# Mutating a minibinder against a Sparassis crispa GSKIP domain

The starting design is a 94-residue minibinder that lays two helices against the GSKIP domain-containing protein of *Sparassis crispa*.

Target sequence: MASDPPDGEFLPFVYSELTNALREQEAFGIKNAAITHFSSFEAVAHVVLLEGRTVVVSLTSRGYTLGVEPERDDPDAAEPFGTTFESIEALLQCVSPMYLAARQAALSSKLGLLS

Starting design: SREEKRREMRWLRRFYRRFEEWVMERFEANPGNPEVARKLYQSVNSFYDLDLRKNKYVSRRLLREFRRASREVKKNPTREGIEELLDEIWRILQ

Structure prediction before any mutation:
């Protein structure tokens, strides 16, 4: 059986949308992700970046935001908490240098720019 | 700024298209289920209430039209009534 919700079970739109967005990134740009919380208006996932660090990502009708990690003690004040991104890709580029590097490397390899 | 306002509306339209598709998929997966229709009405009305009602870039007149139609659909949520609300939201987002 697929782990998709069964027919008749009502999962909110934001859950489905965040799940789809993160699934698309697992092949390329993150190690893994899991939805940890959701409501009718918000879905929240813990995303393991290529760096191995876990970030909290939420989706609402306003966009993707970098959430606060309640269990995290690191003083990474450089992260743009509360900033709304139009896509998961924009968020990942902002918080994951390895995501950006992987994307650049893939583009260079595809174009055959290596001399 | 005007560029920020245009970006927000463009994103909201894109977000809304996916939301609309999701609503229709739920109807297709749950034909004739009144509980699903009631929950989808709540989702559509919540989109209005959270994302359109306070949106300063949209027509106040169209918001009032939606509110009036939404109250009517609330009495007996049906696929046809909810589709009409979705069409009105699309008009508001133009």
């Amino acid at each position: 059986m697929a782990s998709d919700p069964p027919d008749g079970e009502f999962l909110p739109f934001v859950y489905s949308e965040l799940t789809n967005a993160l699934r698309e990134q697992e092949a390329f740009g993150i190690k893994n992700a899991a939805i940890t919380h959701f409501s009718s208006f918000e879905a929240v996932a813990h995303v393991v970046l290529l760096e191995g660090r876990t970030v909290v990502v939420s989706l609402t009708s306003r966009g993707y935001t970098l959430g606060v990690e309640p269990e995290r003690d690191d003083p990474d004040a450089a992260e743009p908490f509360g900033t709304t991104f139009e896509s998961i890709e924009a968020l990942l580029q902002c918080v994951s240098p390895m995501y950006l590097a992987a994307r650049q490397a893939a583009l260079s390899s595809k174009l055959g720019l290596l001399s | 700024s005007r560029e920020e306002k245009r970006r927000e509306m463009r994103w909201l339209r894109r977000f809304y298209r996916r939301f609309e598709e999701w609503v229709m998929e739920r109807f297709e997966a749950n034909p004739g289920n009144p509980e699903v229709a009631r929950k989808l009405y709540q989702s559509v009305n919540s989109f209005y209430d959270l994302d359109l009602r306070k949106n300063k870039y949209v027509s106040r007149r169209l918001l009032r039209e939606f509110r009036r139609a939404s109250r009517e659909v609330k009495k007996n949520p049906t696929r046809e009534g909810i589709e009409e609300l979705l069409d009105e939201i699309w008009r508001i987002l133009q």

On the binder's first helix, F15, R18, F19 and W22 gather around target F13, while W11 rests on the target's S61–G63 loop and E86. The second helix reaches target F10, F41 and S61. All structures and binding effects here are computed estimates, which only experiments could confirm.

Each mutant is made from, and compared with, the best design so far: the incumbent. Residues are the binder's unless marked as the target's.

## 1. R18Y

R18 lies against target F13 and forms a salt bridge with target E17. Following R18Y, how does binding compare? It is predicted to be far worse. No reliable bound arrangement emerges, perhaps because tyrosine cannot replace the charge pairing.

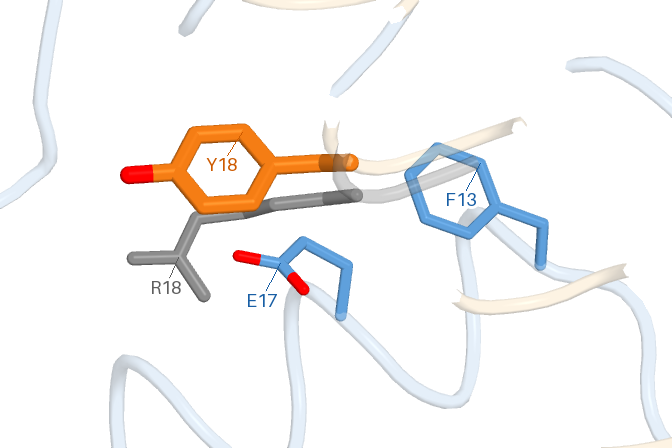
R18Y, with the old side chain in gray, the new in orange, and target F13 and E17 in blue. In every panel, a dashed line is a polar contact in that particular model; only those that persist from model to model count as bonds in the text.

## 2. W22L

W22 covers target F10, P12 and F13. Does W22L enhance affinity? No, predicted affinity is greatly diminished. The mutant finds no convincing placement; leucine is probably too small to span those three rings.

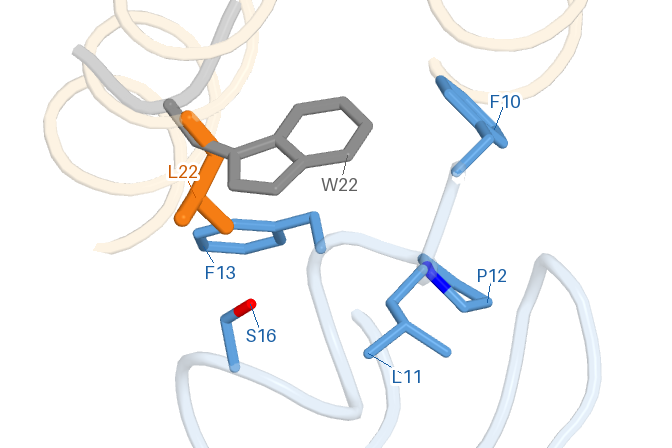
W22L, overlaid on the earlier design's pose, near target F10, P12 and F13.

## 3. W22N+R26M

One turn beyond W22, R26 grazes target E9 and F10. Does W22N+R26M make the binder less effective? Yes, much less, by prediction. Its position becomes uncertain. Losing the tryptophan is a plausible cause, given W22L, but R26M's share is unknown.

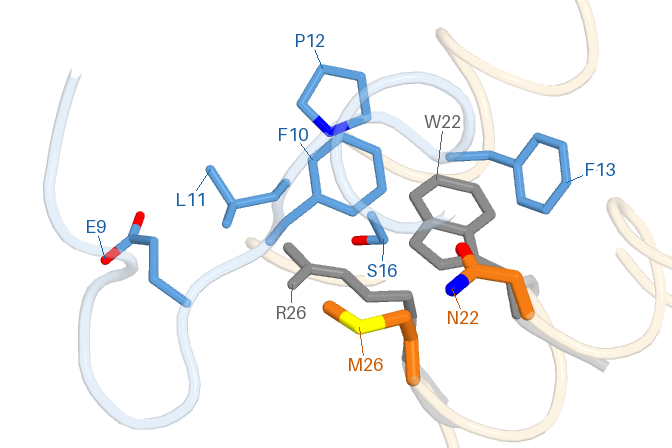
W22N+R26M beside target E9, F10, P12 and F13.

## 4. E35R

E35, on the second helix, has no lasting contact with the target. What is the predicted effect of E35R? Improvement, making this the incumbent. R35 only brushes target D7, while V36 gains contact with target F10. A positive charge likely suits this acidic target loop better than a negative one.

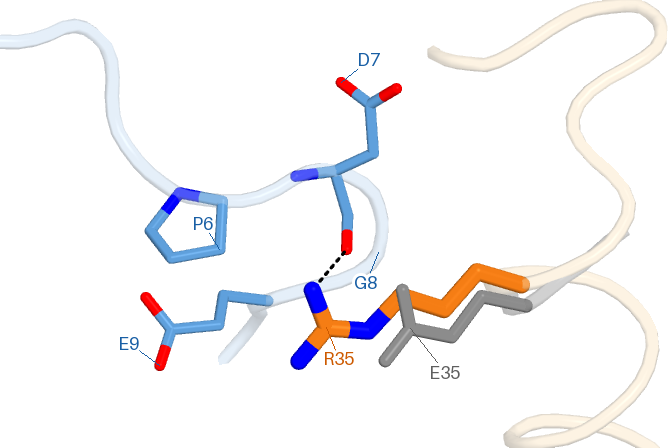
E35R beside target P6, D7, G8 and E9.

## 5. L50A

L50 leans on target F41. Would L50A make binding worse or better? Worse, in the prediction. Alanine still reaches the ring but presumably buries less of it.

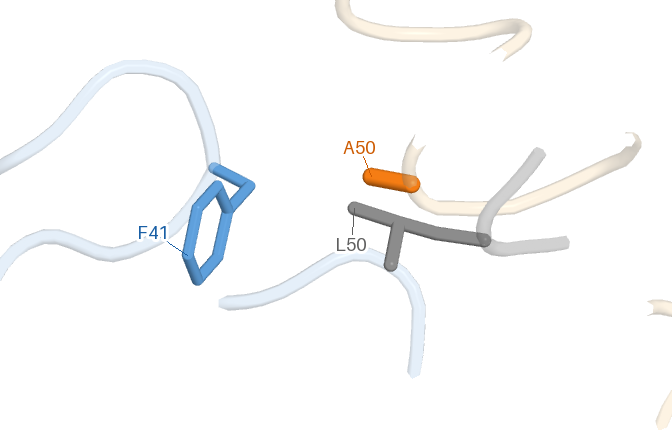
L50A beside target F41.

## 6. R10K+W22Y

R10 has no steady partner, whereas W22 spans target F10, P12 and F13. How does R10K+W22Y compare with the incumbent? Computed binding is far worse. K10 stays unengaged. Y22 hydrogen-bonds to the backbone of target L11 and touches target P12, F13 and S16, but misses target F10. That gap may matter, though neither mutation is tested alone.

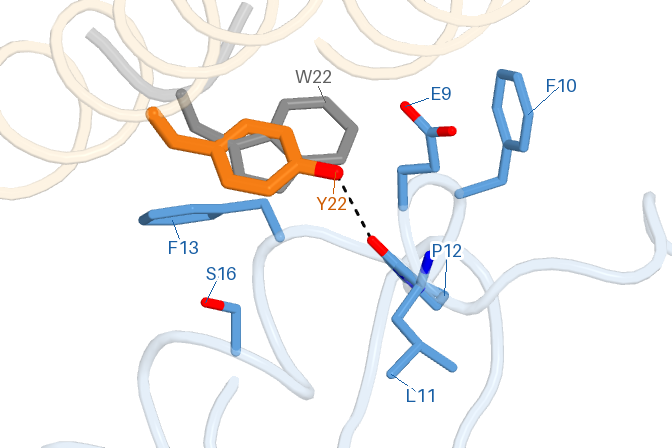
W22Y among target F10, L11, P12, F13 and S16.

## 7. R18K

R18 contacts target F13 and pairs with target E17. Does R18K show enhanced affinity? No, predicted affinity is comparable, and R18 stays. Lysine keeps both interactions, suggesting that a long, positive side chain supplies what tyrosine cannot.

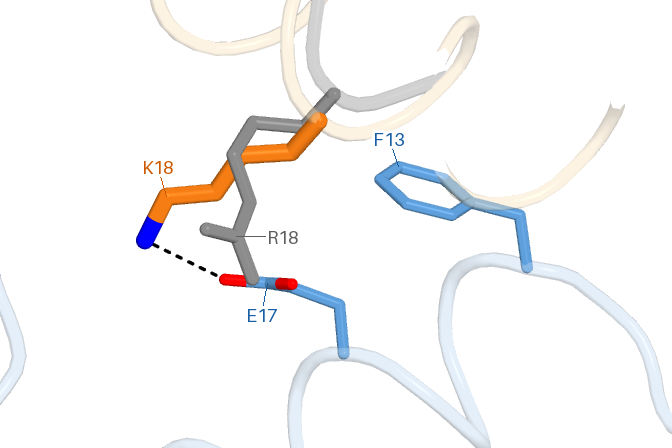
R18K beside target F13 and E17.

## 8. K39E

K39 lies along target F10. Does K39E render the binder less effective? Yes, modelled binding weakens. E39 still meets that ring, but V36 loses it. New salt bridges, from E8 to target R62 and R10 to target E86, do not compensate. Negative charge near the target's acidic loop is a likely liability.

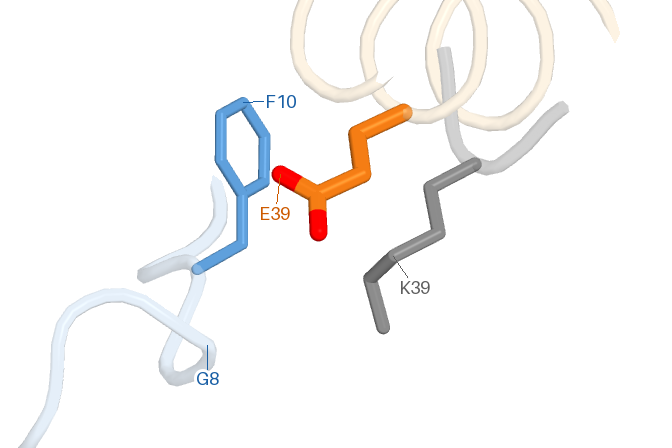
K39E beside target G8 and F10.

## 9. L12I+V36L

L12 skims target S61, and V36 sits against target F10. What verdict describes the expected effect of L12I+V36L? Decline. I12 makes no stable contact and L36 only grazes target F10, although D51 settles against target S61. Leucine may fit position 36 poorly, but either mutation could be responsible.

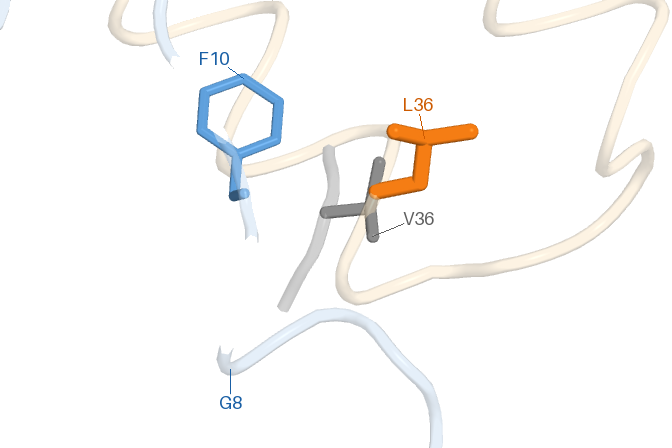
V36L beside target G8 and F10.

## 10. F15L

F15 nestles among target F13, T60 and S61. Would F15L help or hurt? It is predicted to hurt badly. No dependable binding position appears, suggesting that leucine cannot fill the space of the flat ring.

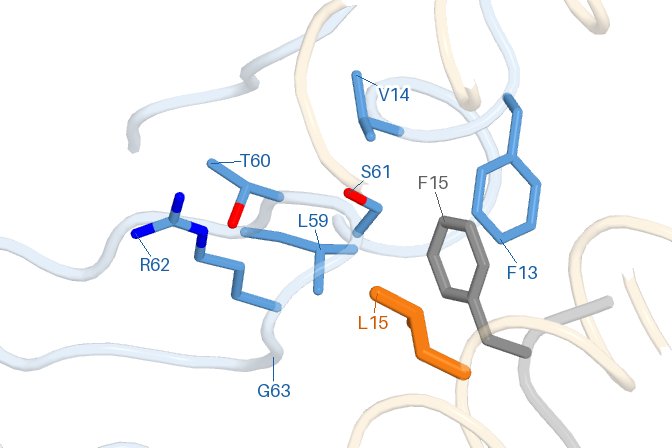
F15L among target F13, V14, T60 and S61.

## 11. F19Y+S46D

F19 touches target F13, while S46 has no consistent contact. After F19Y+S46D, how does the binder compare? It is predicted to bind better, and both mutations carry forward.

Y19 spans target F13 and F41. D46 hydrogen-bonds to target S40 and rests against it and target F41. F15 and F47 also reach target F41, and K39 gains a salt bridge with target E9. Fuller enclosure of target F41 may explain the gain, which belongs to the pair.

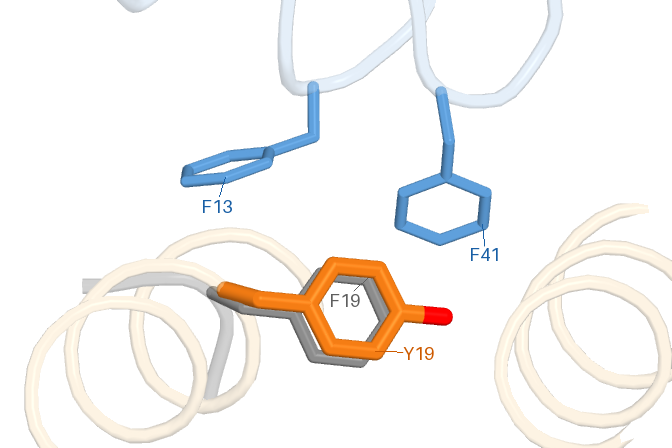
F19Y beside target F13 and F41.

## 12. D51I

D51 hydrogen-bonds to target S61. Does D51I raise affinity? Yes, computed affinity is enhanced, giving a new incumbent. I51 presses against target F41 and S61, while L50 loses contact with target F41. Nonpolar coverage of the ring seems worth more than a hydrogen bond from a charge that is costly to remove from water.

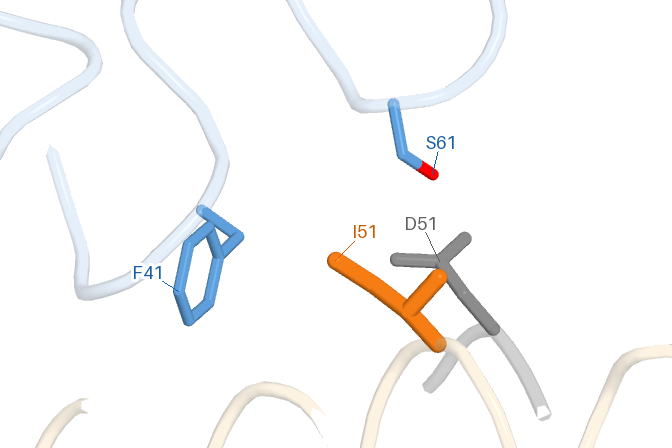
D51I beside target F41 and S61.

## 13. D46E

D46 touches target S40 and F41, hydrogen-bonding to the serine. Does D46E make the binder less effective? No, it is predicted to be about equally effective, and D46 remains. Glutamate keeps the hydrogen bond without the packing, so that packing appears dispensable.

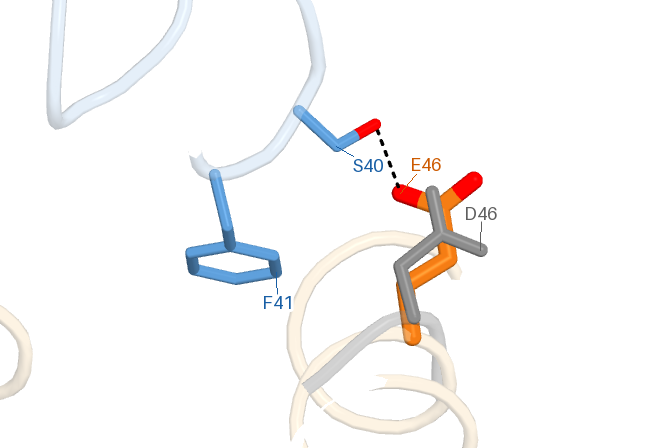
D46E beside target S40 and F41.

## 14. Y19E

Y19 bridges target F13 and F41. What does Y19E do to predicted binding? Decline, and a steep one. The complex has no trustworthy arrangement, probably because a charge replaces a ring between two hydrophobic side chains.

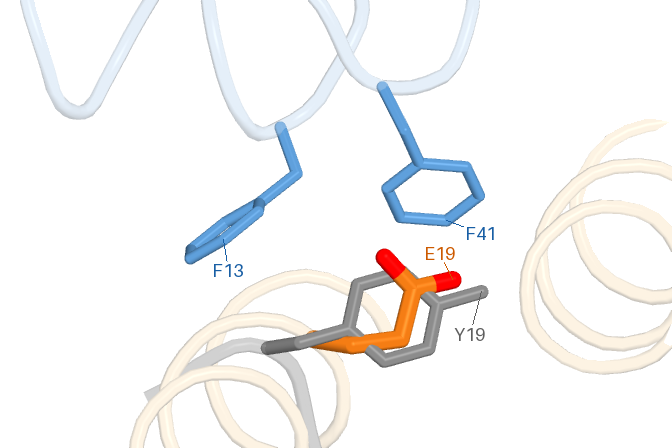
Y19E, overlaid on the earlier design's pose, near target F13 and F41.

## 15. F15L+I51L

F15 now contacts target F13, V14, F41, T60 and S61, while I51 meets target F41 and S61. Would F15L+I51L bind worse or better? Far worse, as modelled. L15 retains only target F13 and S61, and W11 loses target E86. L51 keeps the same partners, and L50 regains target F41. F15L is the likelier cause, given its earlier result alone.

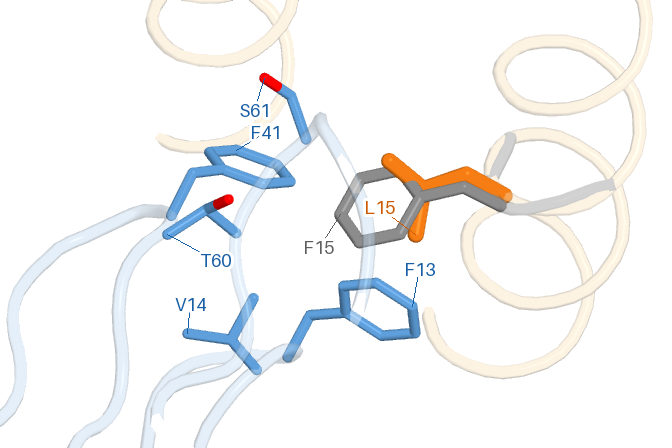
F15L among target F13, V14, F41, T60 and S61.

## 16. F15E

F15 occupies a largely nonpolar site that includes target F13, V14 and F41. How does F15E measure up to the incumbent? Its predicted binding is far worse. Glutamate holds only target F13 and lies close to target E17, probably adding repulsion to lost packing.

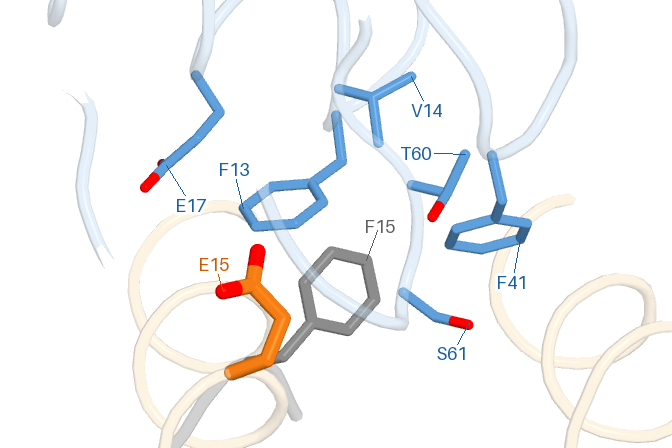
F15E among target F13, V14, E17 and F41.

## 17. S43R

S43 makes glancing contact with target F41. Does S43R enhance affinity? No, expected affinity is diminished. R43 hydrogen-bonds to the backbone of target F10, R26 and N30 hydrogen-bond to target E9, and R35 reaches target A2. However, W22 loses target F10 and P12, and D46 loses its bond to target S40. The bulky arginine seems to displace better contacts than it creates.

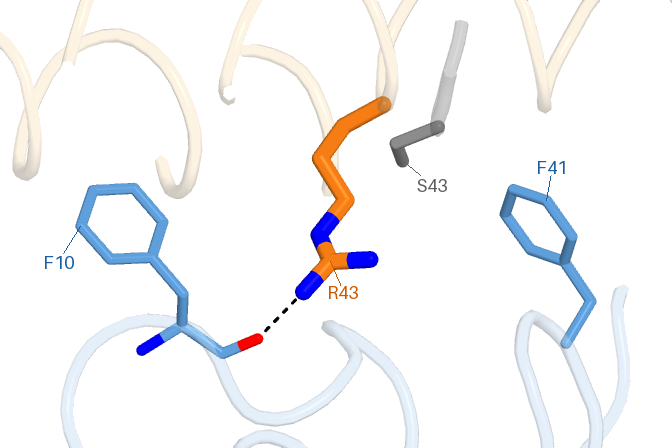
S43R beside target F10 and F41.

## 18. E8V+F15V

E8 just reaches target R62, while F15's partners include target F13 and F41. Does E8V+F15V leave the binder less effective? Yes, far less in the prediction, with no clear placement. Valine probably underfills position 15, though E8V may contribute.

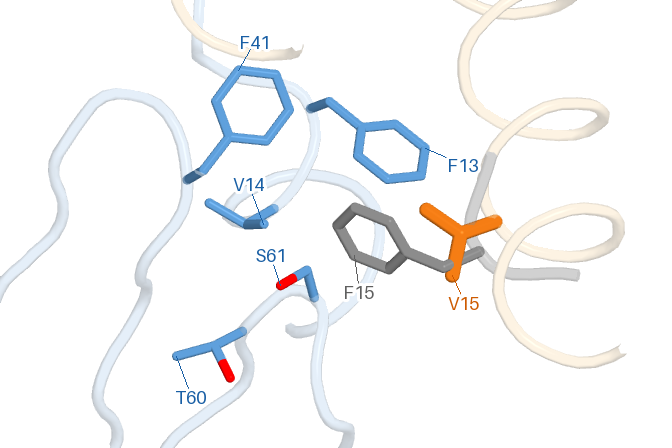
F15V among target F13, V14, F41, T60 and S61.

## 19. F15I

F15 links target F13 and V14 with target F41, T60 and S61. Which word sums up the predicted effect of F15I? Decline, by a wide margin. Isoleucine keeps only target F13, suggesting that hydrophobicity without the ring's size and shape is insufficient.

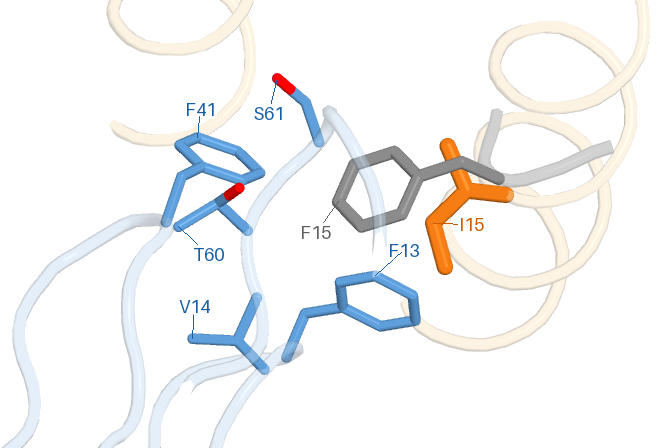
F15I among target F13, V14, F41, T60 and S61.

## What this target wants

The best design carries F19Y+E35R+S46D+D51I. It is predicted to bind far better than the starting design, with a confidently modelled interface.

Final design: SREEKRREMRWLRRFYRRYEEWVMERFEANPGNPRVARKLYQSVNDFYDLILRKNKYVSRRLLREFRRASREVKKNPTREGIEELLDEIWRILQ

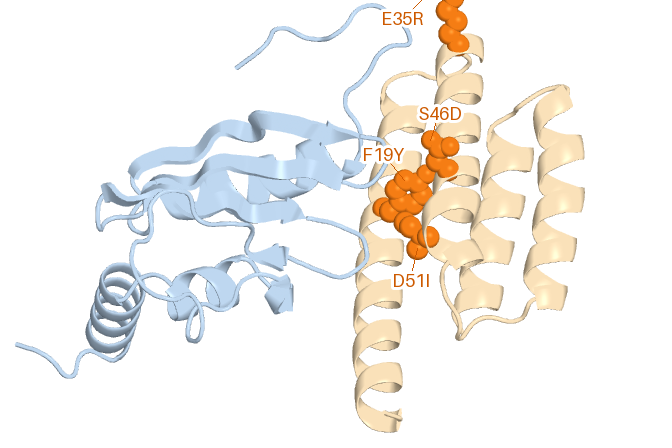
The final complex, with the target pale blue, the binder pale orange and the mutated side chains as orange spheres.

The predictions favor covering three target phenylalanines: F10, F13 and F41. On the binder's first helix, that means aromatic rings at F15, Y19 and W22. Every mutant replacing F15 or W22 is predicted to bind far worse. Position 18 accepts arginine or lysine opposite target E17.

On the second helix, they favor hydrophobic I51 against target F41, V36 and K39 against target F10, and arginine at 35 near the target's acidic loop. Position 46 accommodates aspartate or glutamate as a hydrogen-bond partner for target S40.

They disfavor smaller or charged replacements for the central rings, glutamate at 35 or 39, and bulky arginine at 43. Extra polar contacts are no guarantee of better predicted binding when packing around the target's rings is lost.